# Side-chain swaps in a minibinder against a DUF5675 protein

The target was a DUF5675 domain-containing protein from Gammaproteobacteria.

Target sequence: MLTLYRKYFPDRTESELTMPDGTKICFLERPDLNNIPFKSCIPEGVYIVDRDYTGQHQFYRLRDVEGRTDIEIHLANYVHQLAGCLAPCMKIVDGVGINSEAAMDILLEWFGDSSWILEITHELD

Starting binder sequence: MDLVEVMMKAMAQGPKSAEELQAQYEKYFPKLEDEEDKKIVEYKFGEAIKAVAKGDPNFKISRALQ

Structure prediction before any mutation:
């Protein structure tokens, strides 16, 4: 199980994931707007993540997200390109994700076609 | 129901031509008031149009809208 630590901003959410070898990648997400479809990031919790070869985005998909459908991990650089999905980035500068493709390649190298478990939470204090 | 959610769900329903998607967009887009809502819908509409133009049998419009 890997844990994604969120930091909430009024206009976005920036998150960090540490891979088992210590490699860090960021995620860009929508702001927390109480799980409003298309406008909010998804609820905190524990999700099973599957490799997904269907549709336009053929990377990863989260199972059973409360009140949402088709929540994916996919490439993006800007918050308005997201409607609830999570975009991996090598870093985030002024709310803009950098090198989303490189960050996705790290996930693909670690997990490939295997399902994995993602915990989404926030830092305490 | 929020107008962004209405537009997204309408675009995702059933098989659609590019003309049908464009007509739905033009009907509802002027009713959006929030600038961030406009950005979301404008971007995702563009992705939906591209998906329809490709005609990919493995593609669903609902997947392009997330």
């Amino acid at each position: 199980m890997l844990t994604l630590y969120r930091k909430y901003f009024p206009d976005r959410t920036e998150s960090e994931l540490t891979m088992p070898d210590g490699t860090k990648i960021c995620f860009l997400e929508r702001p927390d707007l109480n799980n409003i479809p298309f406008k909010s990031c998804i609820p905190e919790g524990v999700y099973i993540v599957d490799r997904d070869y269907t549709g336009q985005h053929q990377f990863y998909r989260l199972r059973d997200v409360e009140g949402r459908t088709d929540i994916e991990i996919h490439l993006a650089n800007y918050v308005h390109q997201l409607a609830g999905c999570l975009a991996p980035c090598m870093k985030i500068v002024d709310g803009v994700g950098i090198n989303s493709e490189a960050a996705m390649d790290i996930l693909l190298e670690w997990f490939g076609d295997s399902s994995w478990i993602l915990e989404i939470t926030h830092e305490l204090d | 129901m929020d107008l962004v959610e209405v537009m997204m769900k309408a675009m995702a329903q059933g098989p659609k031509s590019a003309e049908e998607l464009q007509a739905q967009y033009e009907k509802y887009f002027p009713k959006l008031e929030d600038e961030e809502d406009k950005k979301i819908v404008e971007y995702k509409f563009g992705e939906a149009i591209k998906a329809v133009a490709k005609g990919d049998p493995n593609f669903k419009i609902s997947r392009a809208l997330q």

Every structure and outcome here came from computation rather than measurement.

## Design 1: D to L at position 2, Y to D at 43, Q to M at 66

In the starting binder, the first parent sequence, D2 formed a salt bridge with target K39, and Y43 lay against target H80 and Q81. Terminal Q66 touched target F38 and D70 and hydrogen-bonded to the target backbone at T69 and A83.

Predicted affinity went down, and the swaps were dropped. No reliable binding pose emerged. Losing a charge pair and an aromatic ring together may have been costly.

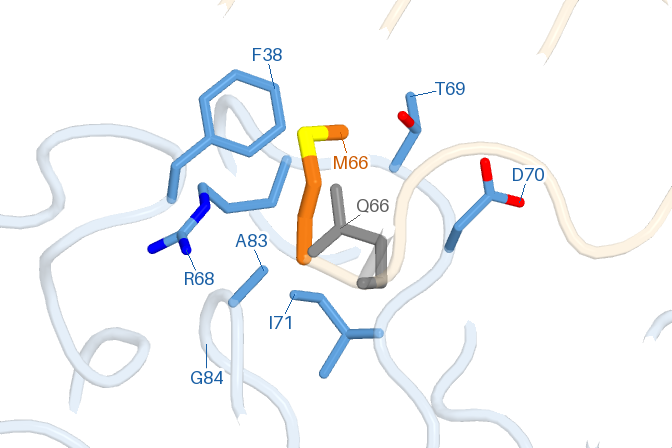
Q to M at position 66 near target F38, T69, D70 and A83, with the old side chain gray, the new one orange and target residues blue. Dashes in these pictures mark polar contacts in a single prediction; the text follows the consensus of the predictions, so the two can differ.

## Design 2: Y to A at position 43, A to D at 51, A to S at 64

Binder Y43, in helix 3, rested on target H80 and Q81, while both alanines grazed target Q56.

This design underperformed the parent sequence in the prediction, and its placement was uncertain. Alanine probably could not cover the surface that tyrosine had.

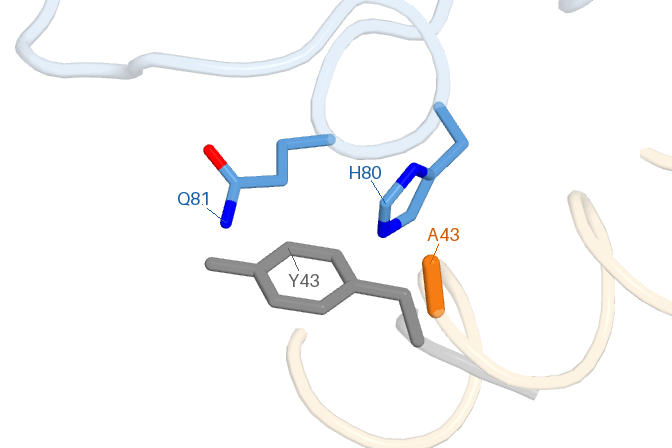
Y to A at position 43, overlaid on the earlier pose beside target H80 and Q81.

## Design 3: E to V at position 5, E to Q at 36, F to L at 59

Binder E5 touched target P37 and F38, binder E36 paired with target R30, and binder F59 leaned on target Q56.

Computed affinity decreased, with no dependable pose. Glutamine keeps glutamate's shape without its charge, so the missing salt bridge was one possible cause.

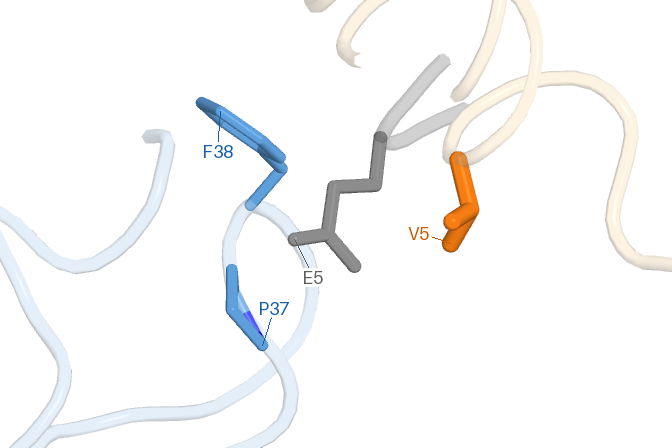
E to V at position 5, beside target P37 and F38.

## Design 4: E to D at position 5, E to P at 47, S to H at 62

Binder E5 met target P37 and F38. Binder E47 and S62 hydrogen-bonded to target Q56 and D70, respectively.

The modelled effect on binding was detrimental, and the new contacts were unresolved. Proline lacks a backbone amide hydrogen and may have distorted helix 3.

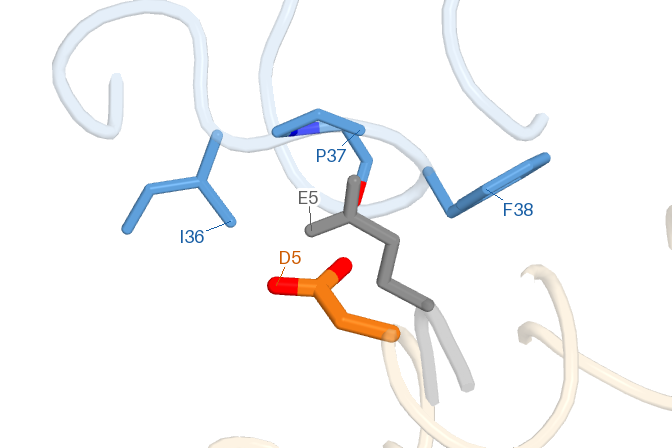
E to D at position 5, overlaid on the earlier pose near target I36, P37 and F38.

## Design 5: D to Q at position 2, Y to E at 43, F to Y at 59

Binder D2 paired with target K39, while the two rings covered target H80, Q81 and Q56.

The model suggested that these swaps hindered recognition, and it settled on no convincing pose. Flexible, charged glutamate was plausibly a poor substitute for a flat ring.

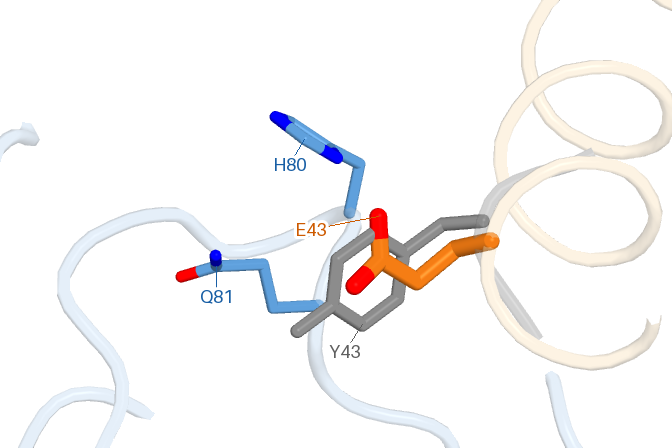
Y to E at position 43, with target H80 and Q81.

## Design 6: Y to S at position 43, L to Y at 65

Binder Y43 sat against target H80 and Q81, and binder L65, in helix 4, brushed target F38 and A83.

With these swaps, predicted binding weakened and the pose became uncertain. Serine may have been too small, or the new tyrosine too bulky.

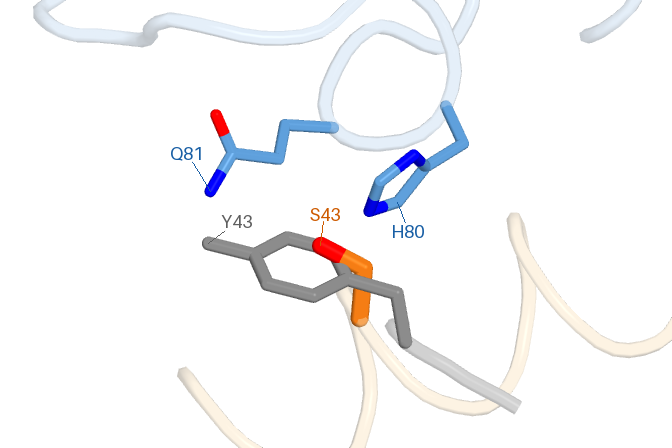
Y to S at position 43, with target H80 and Q81.

## Design 7: I to L at position 40, Y to H at 43

One turn apart on binder helix 3, I40 touched target R30 and Y43 touched target H80 and Q81.

Predicted affinity fell, leaving no trustworthy contacts. Even conservative swaps might have disturbed the fit, since leucine branches differently from isoleucine and histidine is smaller than tyrosine.

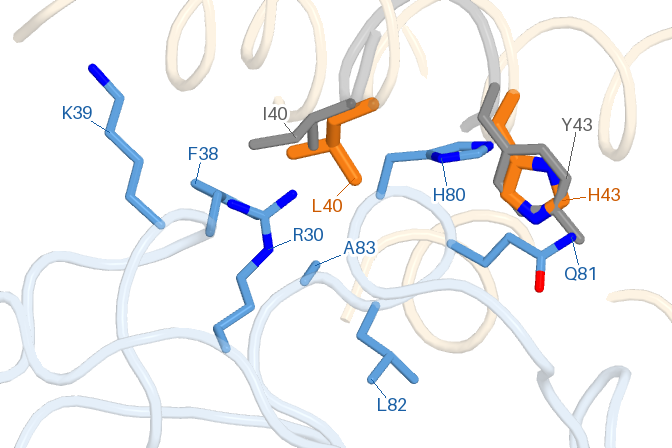
I to L at position 40 and Y to H at 43, near target R30, H80 and Q81.

## Design 8: E to Q at position 36, I to K at 40

Both binder residues engaged target R30, E36 through charge and I40 through packing.

The design was predicted to underperform the parent sequence and could not be placed reliably. Removing an acid and adding lysine near an arginine probably turned attraction into repulsion.

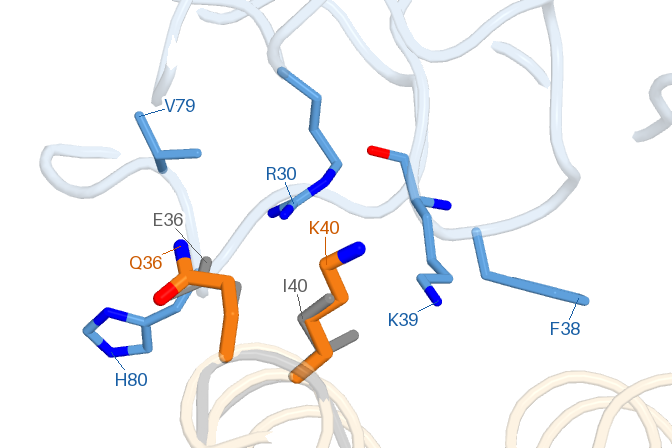
I to K at position 40 and E to Q at 36, overlaid on the earlier pose near target R30 and H80.

## Design 9: M to P at position 8, N to V at 58, F to N at 59

Binder M8 touched target F38. In the binder loop, N58 shared a backbone hydrogen bond with target G55, and F59 rested on target Q56.

Computed affinity roughly matched that of the parent sequence, which was retained. P8 and V58 made no lasting contacts, but N59 hydrogen-bonded to the backbone of target T54. Binder L3 gained target F38 and K39, and binder M7 also reached F38, while binder E5 lost its packing and K44 its bond to target Q81. Gains and losses apparently balanced.

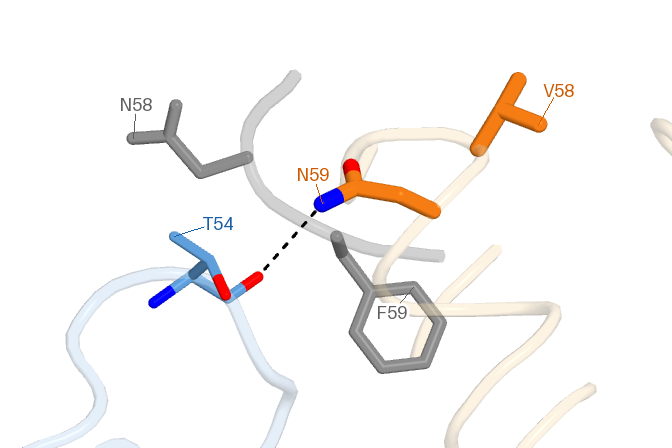
F to N at position 59 and N to V at 58 near target T54, with the old binder overlaid on the new pose.

## Design 10: D to E at position 37, Y to W at 43, F to N at 59

Binder D37 formed a salt bridge with target K39, and the two rings contacted target H80, Q81 and Q56.

The predicted effect on binding was unfavorable. No clear pose emerged to explain it, and both the acid at 37 and an aromatic ring at 43 had been preserved.

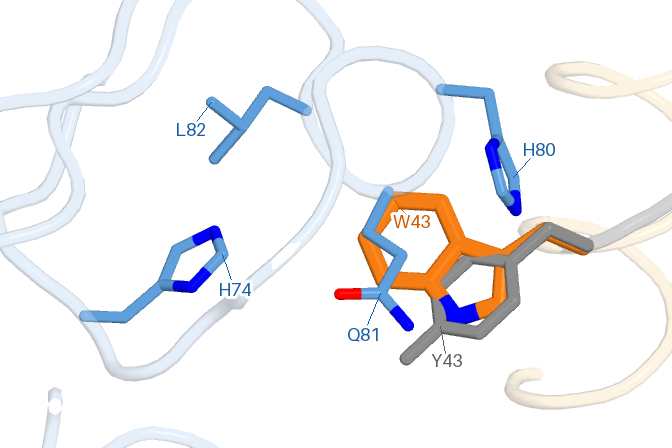
Y to W at position 43, overlaid on the earlier pose near target H74, H80, Q81 and L82.

## Design 11: E to D at position 5, E to W at 36, I to V at 40

Binder E5 lay against target P37 and F38, while binder E36 and I40 held target R30.

The model suggested poorer recognition, without a firm pose. Tryptophan cannot form a salt bridge and valine offers less surface, so the hold on R30 may have loosened.

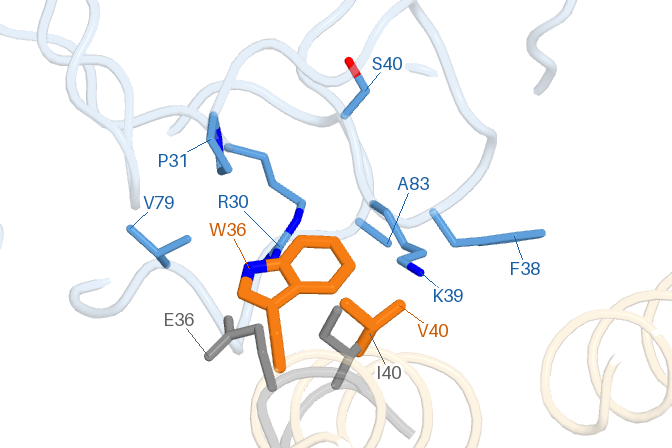
E to W at position 36 and I to V at 40, overlaid on the earlier pose near target R30 and K39.

## Design 12: L to I at position 3, A to V at 64

Binder L3, in helix 1, had no consistent contact, and A64, in helix 4, only skimmed target Q56.

With these swaps, predicted binding improved greatly, and this design became the parent sequence. I3 settled against target F38 and K39, and V64 against target Q56. Binder M7 and M11 gained target F38, and binder N58 packed against target G55, while binder D2 and E5 lost their contacts. Broader nonpolar packing, including valine's two extra methyl groups, probably helped, though neither swap was tested alone.

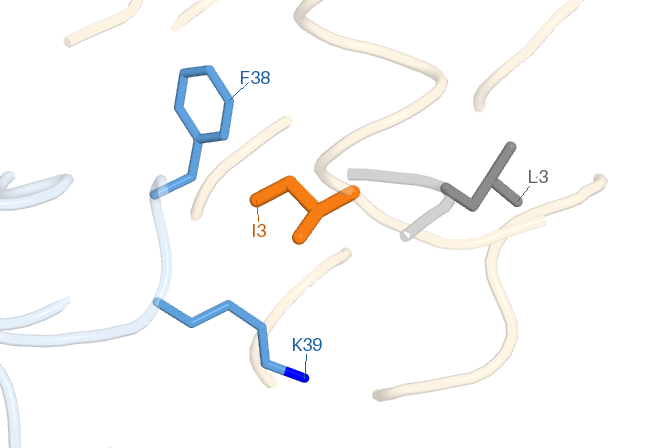
L to I at position 3, beside target F38 and K39.

## Design 13: S to T at position 17, K to E at 27, D to E at 37

Binder S17, in a loop, and K27, in helix 2, had no regular target partners. Binder D37 paired with target K39.

Predicted affinity dropped sharply from the new parent sequence. No credible pose remained, and the contacts did not explain the loss.

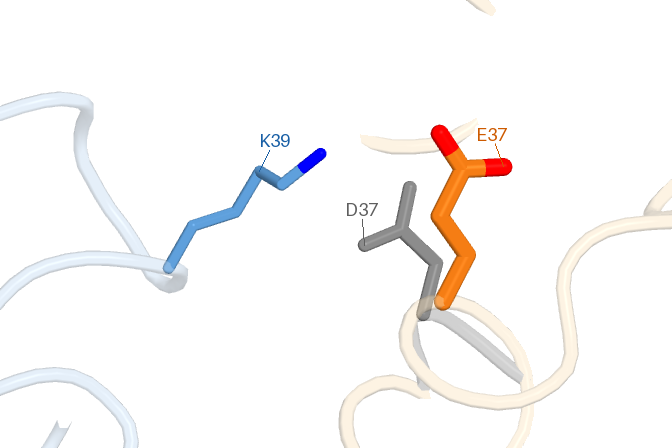
D to E at position 37, overlaid on the earlier pose beside target K39.

## Design 14: N to M at position 58, S to R at 62, L to K at 65

Binder N58 touched target G55, S62 hydrogen-bonded to target D70, and L65 grazed target F38 and A83.

The design fell far short of the parent sequence in the prediction, with its pose unresolved. Two long, positive side chains may have crowded binder R63 and its acidic partners.

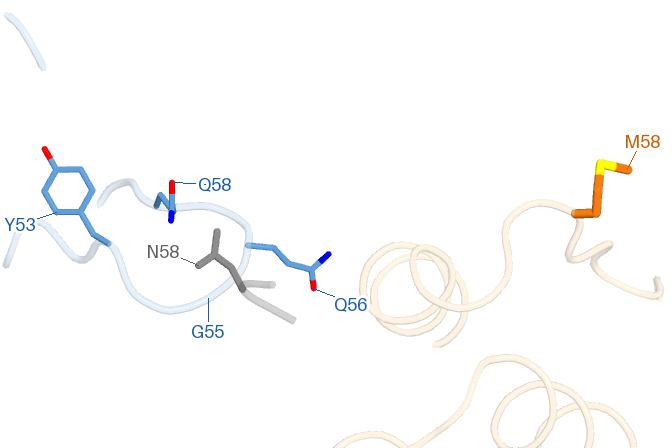
N to M at position 58, overlaid on the earlier pose near target G55 and Q56.

## Design 15: Y to I at position 43, S to N at 62, R to H at 63

Binder Y43 met target H80 and Q81, and binder S62 bonded to target D70. Binder R63 formed salt bridges with target D52, D70 and E72 and hydrogen bonds with target T54, despite lying against positive target R61.

Computed affinity decreased steeply, and no pose was dependable. Histidine, short and mostly neutral, probably could not span three acids, although the other swaps may have contributed.

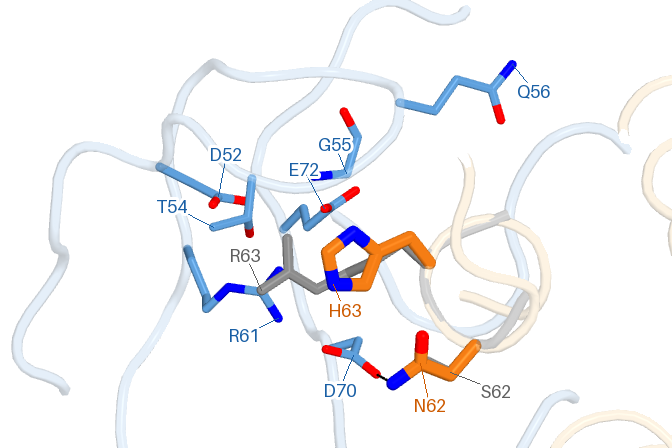
R to H at position 63 and S to N at 62, near target D52, R61, D70 and E72.

## Design 16: M to Q at position 11, Q to L at 24, D to E at 37

Binder M11 rested on target F38, Q24 in helix 2 had no stable contact, and D37 paired with target K39.

The predicted effect on binding was favorable, and all three swaps entered the parent sequence. Q11 only brushed F38, L24 gained no partner, and E37 kept the salt bridge. Elsewhere, binder D2 regained target K39, K44 reached target L82, and N58 made a backbone bond with target Q56, while Q66 lost a hydrogen bond to target T69. These shifts may explain the gain. E37 had also appeared in two losing designs, so it could not take the credit alone.

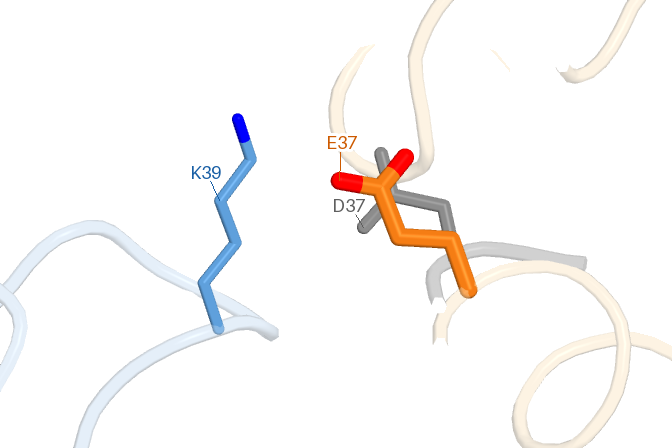
D to E at position 37, beside target K39.

## Design 17: E to D at position 36, I to Y at 40, L to N at 65

Binder E36 paired with target R30, I40 touched target R30 and H80, and L65 lightly met target F38 and A83.

The model suggested much poorer recognition and gave no reliable placement. Aspartate may have been too short to reach R30, or tyrosine too large for isoleucine's space.

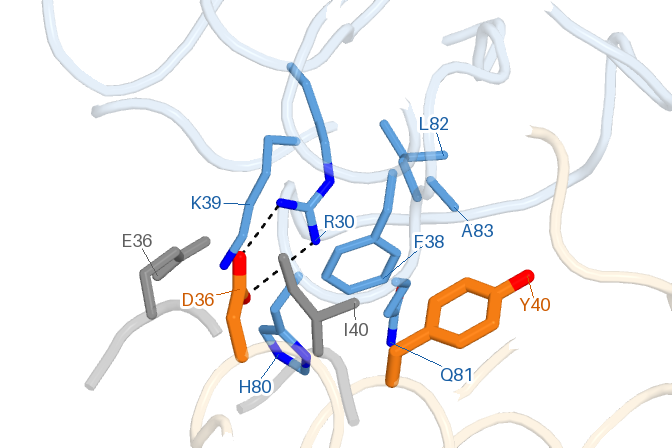
I to Y at position 40 and E to D at 36, near target R30 and H80.

## Design 18: I to L at position 3, F to Y at 29, Y to W at 43

Binder I3 lay against target F38 and K39, F29 in helix 2 had no persistent contact, and Y43 covered target H80 and Q81.

With these swaps, predicted binding improved, and all were kept. L3 held the same partners as I3, Y29 gained none, and W43 rested on Q81 alone. Binder N58 and Q66 lost backbone bonds to target Q56 and A83, and binder R63 no longer packed against target R61.

The contacts did not clearly explain the gain. Tryptophan's broad ring may have suited Q81, but design 10 suggested that any benefit depended on context. The return to leucine also hinted that V64 had mattered more than I3 in design 12.

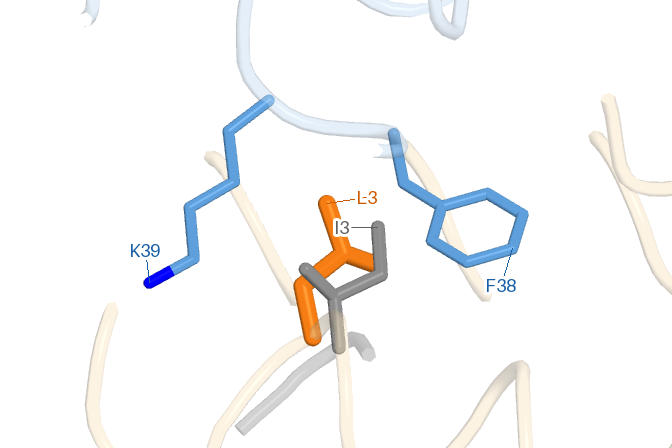
I to L at position 3, beside target F38 and K39.

## The accumulated swaps and what the predictions favored

Design 18 was the best overall, with a confidently modelled interface and far better predicted binding than the start. It carried M to Q at position 11, Q to L at 24, F to Y at 29, D to E at 37, Y to W at 43 and A to V at 64.

Final binder sequence: MDLVEVMMKAQAQGPKSAEELQALYEKYYPKLEDEEEKKIVEWKFGEAIKAVAKGDPNFKISRVLQ

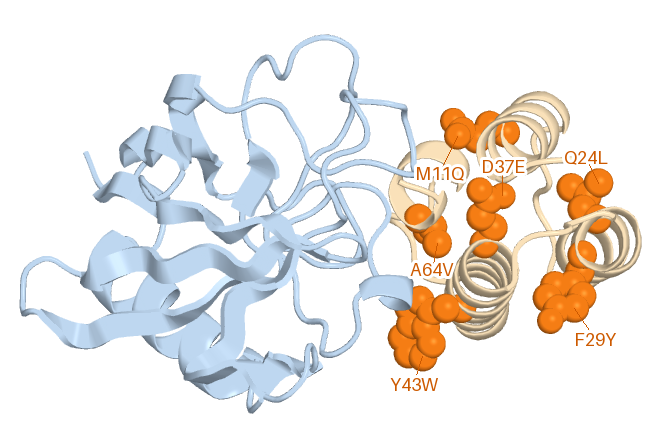
The final complex, with the target pale blue, the binder pale orange and side chains that differ from the start as orange spheres.

The predictions favored nonpolar binder residues at 3, 7 and 8 around target F38, and valine at 64 against target Q56. They also favored complementary charges: acids at 2 and 37 for target K39, glutamate at 36 for target R30, and arginine at 63 for target D52, D70 and E72. Along helix 3, isoleucine at 40, a large aromatic at 43 and lysine at 44 covered target H80, Q81 and L82, while binder Q66 bonded to the backbone of target T69.

Because swaps always came in groups, the warnings remained inferences. The predictions argued against small or nonaromatic residues at 43, replacing E36, I40 or R63, putting proline in helix 3, and adding bulk at 62.